# Side-chain changes in a minibinder against an HU domain-containing protein

The target is an HU domain-containing protein, possibly a single domain of it.

Target sequence: MATIRETILEYPSIEDMESFLDKVVFVKRGINPEAECTTENMKQVGLCVADTYAMLVNSQDFSENKLSITHPRSFYVQTAKQLYIENGEPEKAGKLGKRIIIKGKAGNRW

The site combines helical residues, including Glu10, Met42 and a face running from Ser74 to Asn87, with loop residues such as Tyr11, Pro12 and Pro72. A 77-residue minibinder meets it with two helices and their connecting loop.

Starting binder: SITFMAIALPNFVRTTRNIIRQGPPNAREIFQIMMPQIRRLIRRARRAPPEVREEARRFIRMAHRMMRELRRVLHSQ

This is the structural model for those sequences.
Amino acid sequence: MATIRETILEYPSIEDMESFLDKVVFVKRGINPEAECTTENMKQVGLCVADTYAMLVNSQDFSENKLSITHPRSFYVQTAKQLYIENGEPEKAGKLGKRIIIKGKAGNRW
Amino acid sequence: SITFMAIALPNFVRTTRNIIRQGPPNAREIFQIMMPQIRRLIRRARRAPPEVREEARRFIRMAHRMMRELRRVLHSQ
């Protein structure tokens, strides 16, 4: 049996970010990381990985992170963008690596 | 774990292939990062216990086909 956690940790060098996954990503996305990973939930797995790489590349601590030592920032940017696009959150791909100009958007788009 | 790698690997390779096909300046770098990861999974599959050996052999064949496809896509850039 392979859990969602185990599946995510197979992605390049992501094991160094397990604390971020547990404390932020799985909580925000409502993911049980101990659930069995299936073809049905692979989209959510991809989005969890994208969130993790996105946090890394937007972090001021990027140069101190083990992922930055292993692979260049551009790898994490391009991989996160593609994962967002393929798994149904293309708007997050457009925002990746940019300064926040339109955060907290509100209005008549309910 | 071998059974599950057969689900995760195709998705992983698809993502990599799609990035490379877009022709980014870092396409070769992305390929060089991804290829060792696939090779690591092949090594794990070769060590699979007897009860999953047939699945491991299918995984290894699939992984080799995917590595050839990624190399072909990169070369076409």

Every structure here, and every gain, loss or neutral effect, is computed rather than measured. Residues belong to the binder unless marked as the target's.

Design 1. Isoleucine 7 to leucine, asparagine 11 to glutamine and leucine 41 to methionine. In helix 1, Ile7 contacts target Thr39 and Met42, and Asn11 also meets that methionine; in helix 2, Leu41 grazes target Glu10. Predicted outcome: a large gain of affinity, making this the baseline. Gln11 hydrogen-bonds to the target's Tyr11 and Met42 backbone, Leu7 shifts to target Cys37, and Met41 rests against target Glu10. Glutamine's longer reach may help, though no change is isolated.

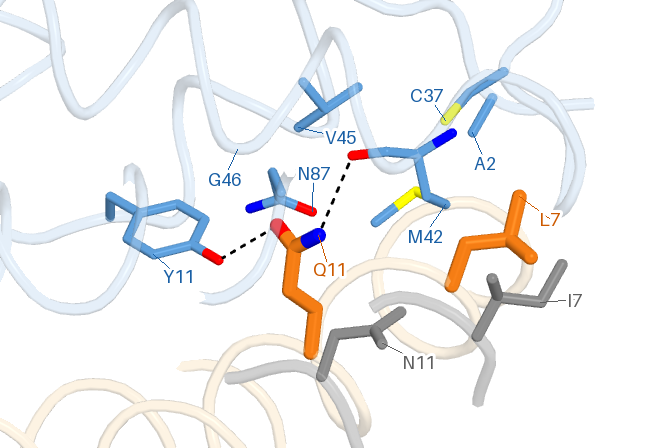
Asparagine 11 to glutamine and isoleucine 7 to leucine near target Tyr11, Cys37 and Met42, with old side chains gray, new ones orange and target residues blue. Throughout, dashed lines are the polar contacts of just the one model drawn; the text goes by what most predictions agree on, which may be fewer bonds.

Design 2. Leucine 7 to lysine, glutamate 29 to isoleucine and methionine 41 to glutamine. The old residues touch target Cys37, Pro72 and Glu10, respectively. With these changes, predicted binding weakens sharply. No reliable bound arrangement emerges, so contacts cannot explain the loss.

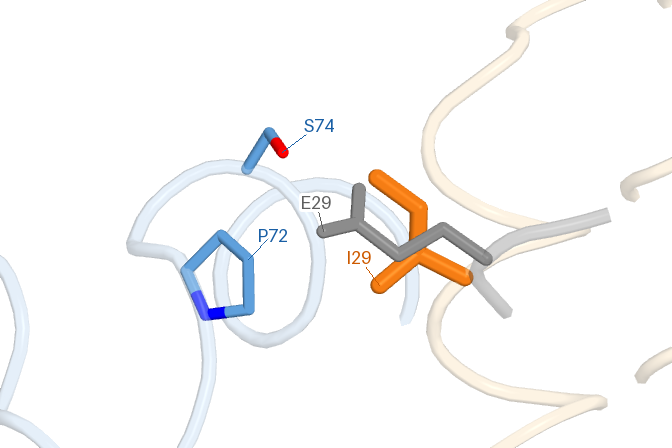
Glutamate 29 to isoleucine, overlaid on the baseline complex, near target Pro72 and Ser74.

Design 3. Isoleucine 19 to histidine. Ile19, in helix 1, lies against target Thr79 and Gln82. If the binder takes on this change, its engagement will likely be severely impaired. The binder's placement becomes uncertain; perhaps a polar ring fits poorly where a branched hydrocarbon sat.

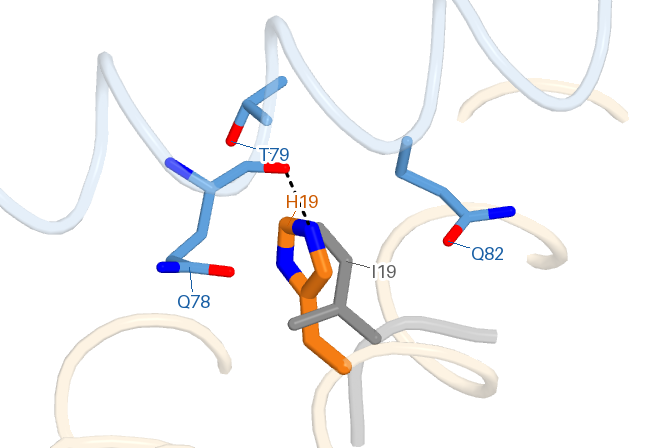
Isoleucine 19 to histidine near target Gln78, Thr79 and Gln82.

Design 4. Asparagine 18 to lysine and methionine 41 to tryptophan. Asn18, in helix 1, touches target Gln82 and hydrogen-bonds to target Glu86; Met41 meets target Glu10. This variant's affinity is estimated to be far lower than the baseline's. Lys18 loses the hydrogen bond without forming a salt bridge, Trp41 makes little contact, and Gln11 loses its bond to target Tyr11. Either change could be responsible.

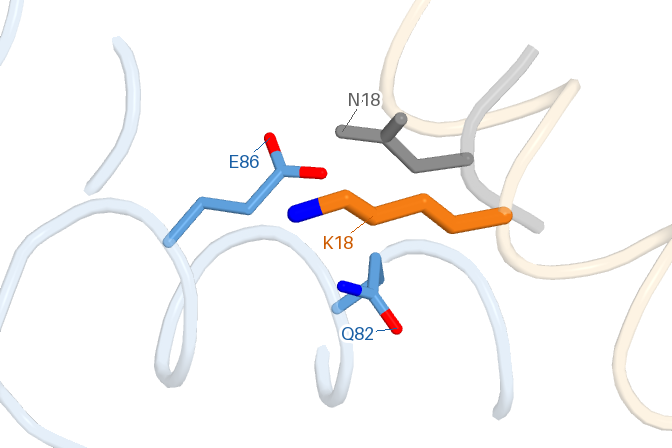
Asparagine 18 to lysine near target Gln82 and Glu86.

Design 5. Glutamate 29 to aspartate. Glu29, in helix 2, leans on target Pro72. The change is a predicted loss for binding. Asp29 keeps the charge but has no stable target contact, suggesting that it is too short by its one missing methylene.

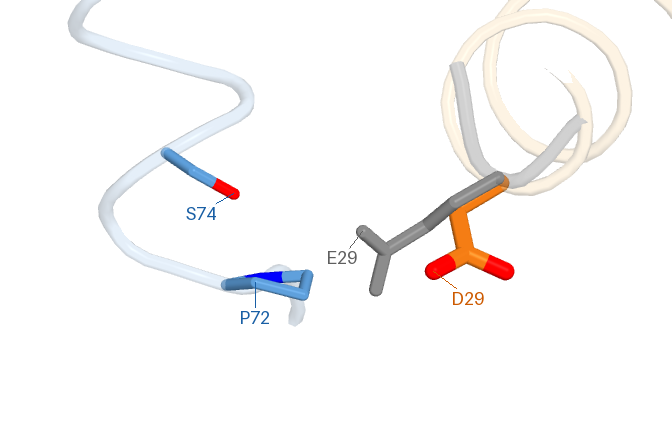
Glutamate 29 to aspartate near target Pro72 and Ser74.

Design 6. Phenylalanine 4 to arginine, isoleucine 19 to alanine and glutamate 29 to arginine. Phe4, early in helix 1, touches target Ala2 and Glu6; Ile19 meets target Thr79 and Gln82, and Glu29 target Pro72. Predicted outcome: a large loss of affinity. Arg4 gains a salt bridge to target Glu10 and Arg29 retains the proline contact, but Ala19 scarcely reaches the target. Ile30 and Ile33 also lose target Phe75 and Pro12, respectively. Lost packing may outweigh the new charge pair.

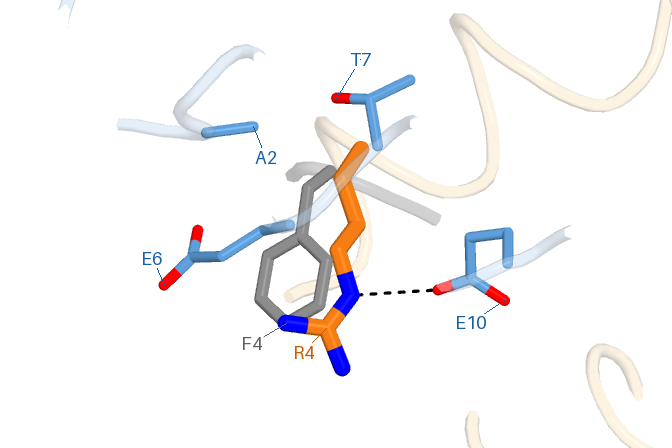
Phenylalanine 4 to arginine near target Ala2, Glu6 and Glu10.

Design 7. Arginine 14 to lysine. Arg14, in helix 1, forms a salt bridge with target Glu86. With lysine, predicted binding holds steady, and the baseline keeps arginine. Lys14 only brushes the glutamate, so the bridge seems to contribute little.

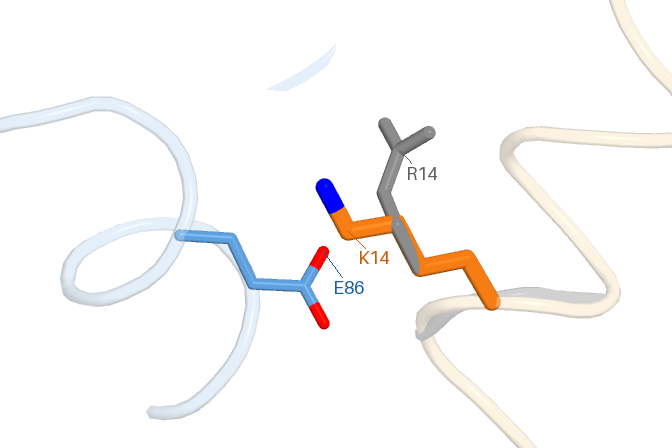
Arginine 14 to lysine near target Glu86.

Design 8. Phenylalanine 4 to histidine and methionine 34 to histidine. Phe4 contacts target Ala2 and Glu6; Met34, in helix 2, contacts target Pro12 and Phe75. If the binder takes on both, its engagement will likely be greatly enhanced, and this becomes the baseline. His4 lies along target Glu6, Thr7 and Glu10, hydrogen-bonding to the last, while His34 keeps only target Phe75. Thr3, Met5 and Leu7 also gain contacts. Helix 1 may sit more snugly, but the two changes cannot be credited separately.

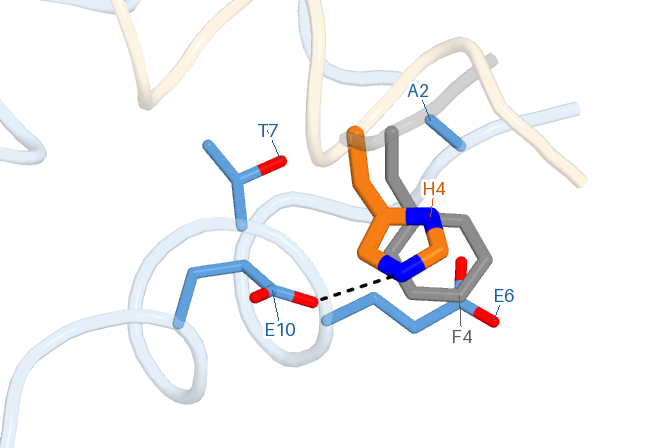
Phenylalanine 4 to histidine near target Glu6, Thr7 and Glu10.

Design 9. Isoleucine 19 to threonine. Ile19 now rests on target Gln78 and Gln82. The variant's affinity is estimated to be lower than the baseline's. Thr19 only skims both, and Ile30 loses target Phe75. Threonine keeps the branching but probably lacks the nonpolar bulk to cover these glutamines.

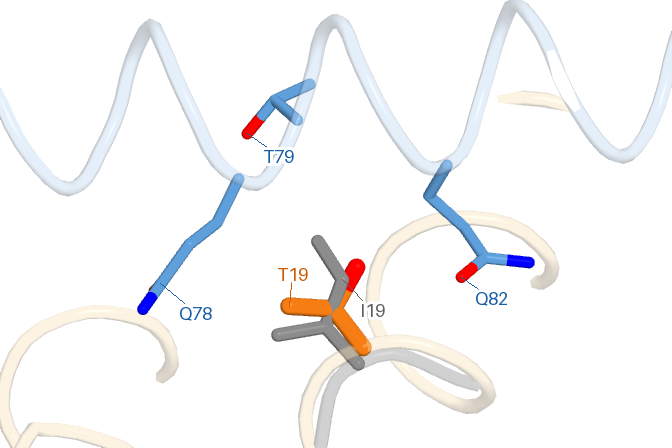
Isoleucine 19 to threonine near target Gln78, Thr79 and Gln82.

Design 10. Alanine 8 to threonine, arginine 14 to serine and isoleucine 19 to threonine. Along helix 1, Ala8 touches target Glu10, Arg14 pairs with target Glu86, and Ile19 meets target Gln78 and Gln82. The combination is a large predicted loss for binding. There is no dependable complex to inspect. Thr19 alone costs less, implying a further penalty from the other changes, possibly crowding at position 8.

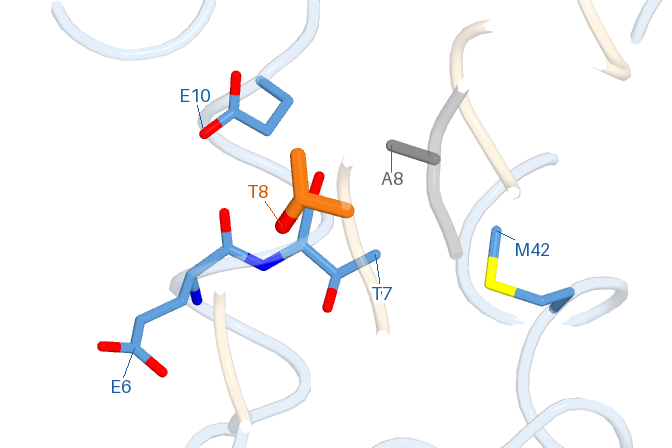
Alanine 8 to threonine, overlaid on the baseline complex, near target Thr7, Glu10 and Met42.

Design 11. Leucine 7 to lysine, arginine 14 to tyrosine and isoleucine 33 to leucine. Leu7 contacts target Cys37, Thr38 and Thr39; Arg14 pairs with target Glu86; Ile33, in helix 2, contacts target His71, Pro72 and Phe75. Predicted outcome: a large loss of affinity. The binding geometry is unresolved. Both designs carrying Lys7 fare badly, hinting that charge is unwelcome there, although neither tests it alone.

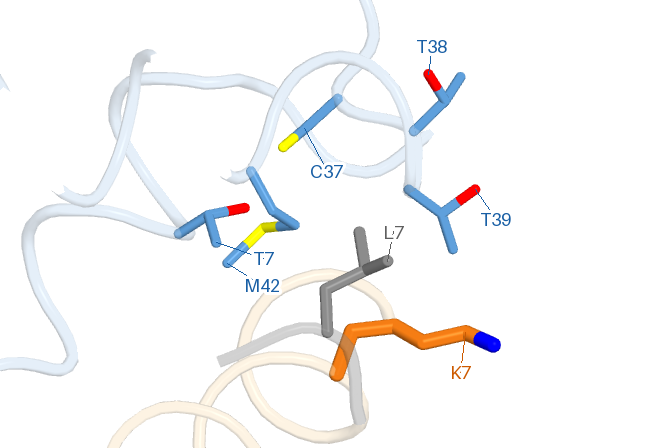
Leucine 7 to lysine, overlaid on the baseline complex, near target Cys37, Thr38 and Thr39.

Design 12. Proline 24 to leucine. Pro24, in the connecting loop, hardly reaches target Gln78. With leucine, predicted binding weakens. Leu24 settles against that glutamine, but Asn26 loses its hydrogen bond to it. Proline's rigidity may hold the loop in shape for that bond.

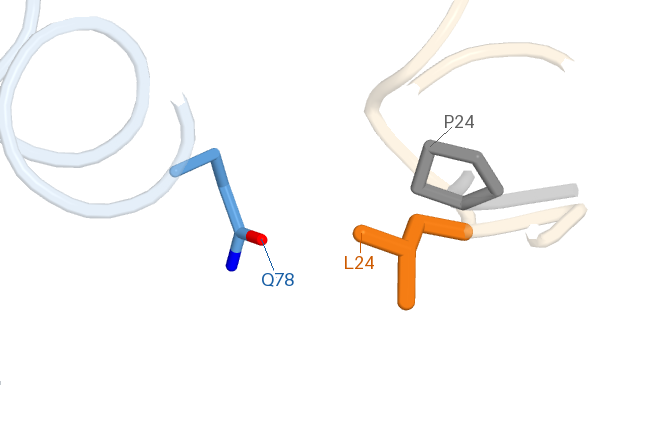
Proline 24 to leucine near target Gln78.

Design 13. Histidine 4 to alanine. His4 contacts target Glu6 and Thr7 and hydrogen-bonds to target Glu10. If the binder takes on alanine, its engagement will likely be preserved; the baseline keeps histidine. Ala4 touches only target Glu6, so the hydrogen bond appears dispensable. The gain in design 8 may instead reflect removing phenylalanine or introducing His34.

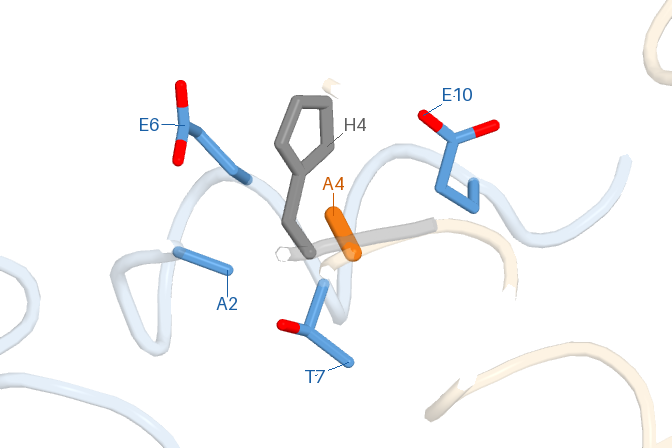
Histidine 4 to alanine near target Glu6, Thr7 and Glu10.

Design 14. Glutamine 11 to leucine. Gln11 hydrogen-bonds to the target's Tyr11 and Met42 backbone and touches target Leu83. The variant's affinity is estimated to be far below the baseline's. Leu11 still contacts target Tyr11 and Met42, but its side chain can form neither bond. This points to the amide as the important feature.

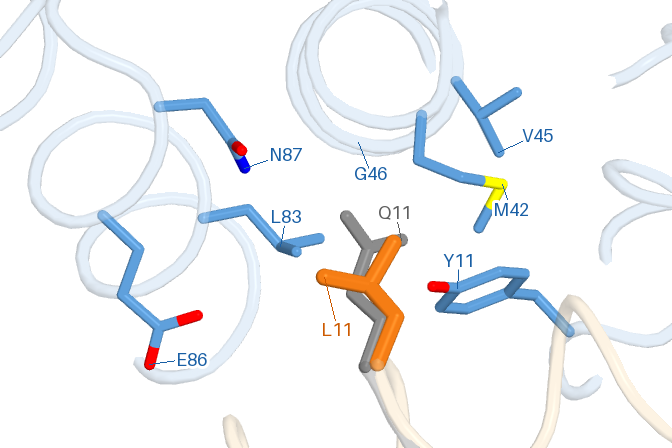
Glutamine 11 to leucine near target Tyr11, Met42 and Leu83.

Design 15. Histidine 4 to leucine and arginine 44 to threonine. Both old residues engage target Glu10, His4 by a hydrogen bond and Arg44, in helix 2, by a salt bridge. The pair is a large predicted loss for binding. The binder cannot be placed reliably. Since position 4 tolerates alanine, losing Arg44 is a plausible cause, though a bulky nonpolar Leu4 could also hurt.

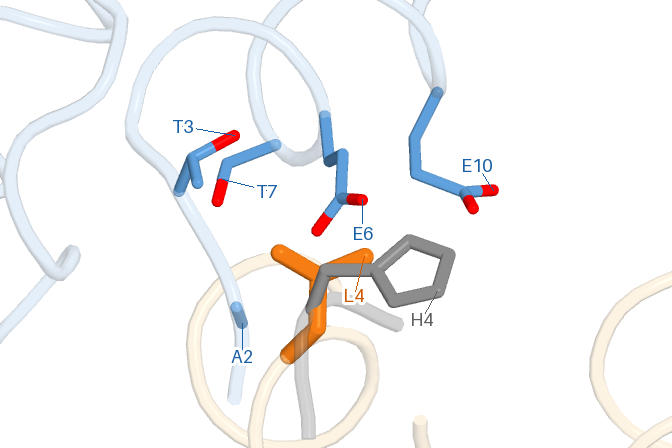
Histidine 4 to leucine near target Glu6, Thr7 and Glu10.

Design 16. Phenylalanine 12 to glutamine. Phe12, in helix 1, lies against target Tyr11 and Pro12. Predicted outcome: a gain of affinity, and the change is kept. Gln12 retains target Tyr11 and hydrogen-bonds to the backbone of target Glu10, probably satisfying a polar group that phenylalanine cannot. Leu7 gains target Met42 and His34 gains target Pro12, while Arg14 loses its salt bridge.

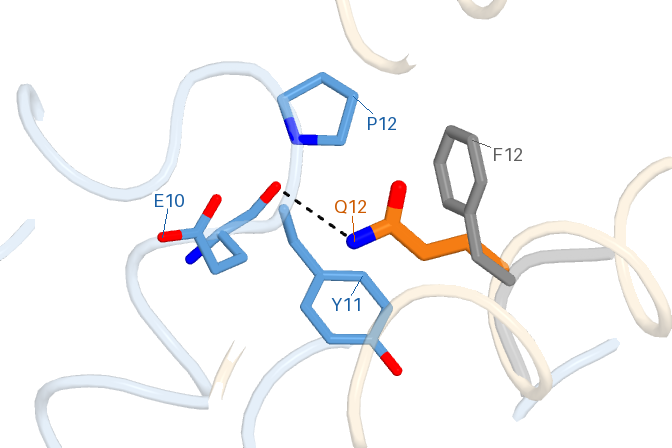
Phenylalanine 12 to glutamine near target Glu10, Tyr11 and Pro12.

Design 16 ranks best overall, with a confidently modelled interface and predicted binding far better than the start's. It carries Leu7, Gln11 and Met41 from design 1, His4 and His34 from design 8, and Gln12.

Final binder: SITHMALALPQQVRTTRNIIRQGPPNAREIFQIHMPQIRRMIRRARRAPPEVREEARRFIRMAHRMMRELRRVLHSQ

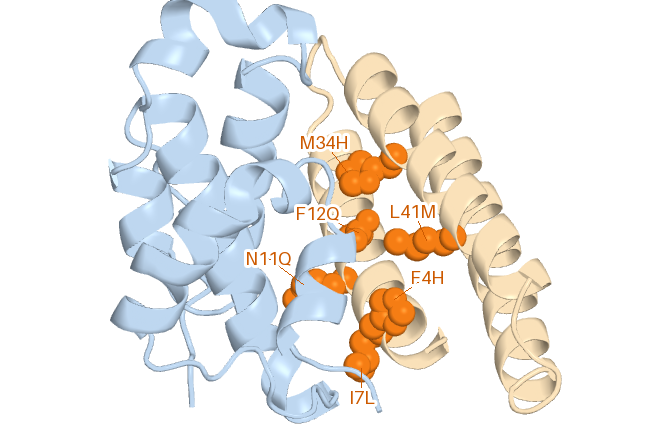
The final complex, with the target pale blue, the binder pale orange and side chains that differ from the start as orange spheres.

For this target, the predictions favor glutamines at binder positions 11 and 12, hydrogen-bonding to target Tyr11 and nearby target backbone. They also favor isoleucine's nonpolar bulk at 19, proline at 24, and enough length at 29 to reach target Pro72. Less directly, they support nonpolar Leu7, small Ala8, hydrogen-bonding Asn18, packing from Ile30, Ile33 and His34 around target Phe75, and Met41 and positively charged Arg44 beside target Glu10. Position 4 accepts histidine or alanine, and position 14 arginine or lysine. They argue against leucine at 11, smaller or polar residues at 19 and, tentatively, lysine at 7, and against adding a contact at the expense of existing packing or hydrogen bonds.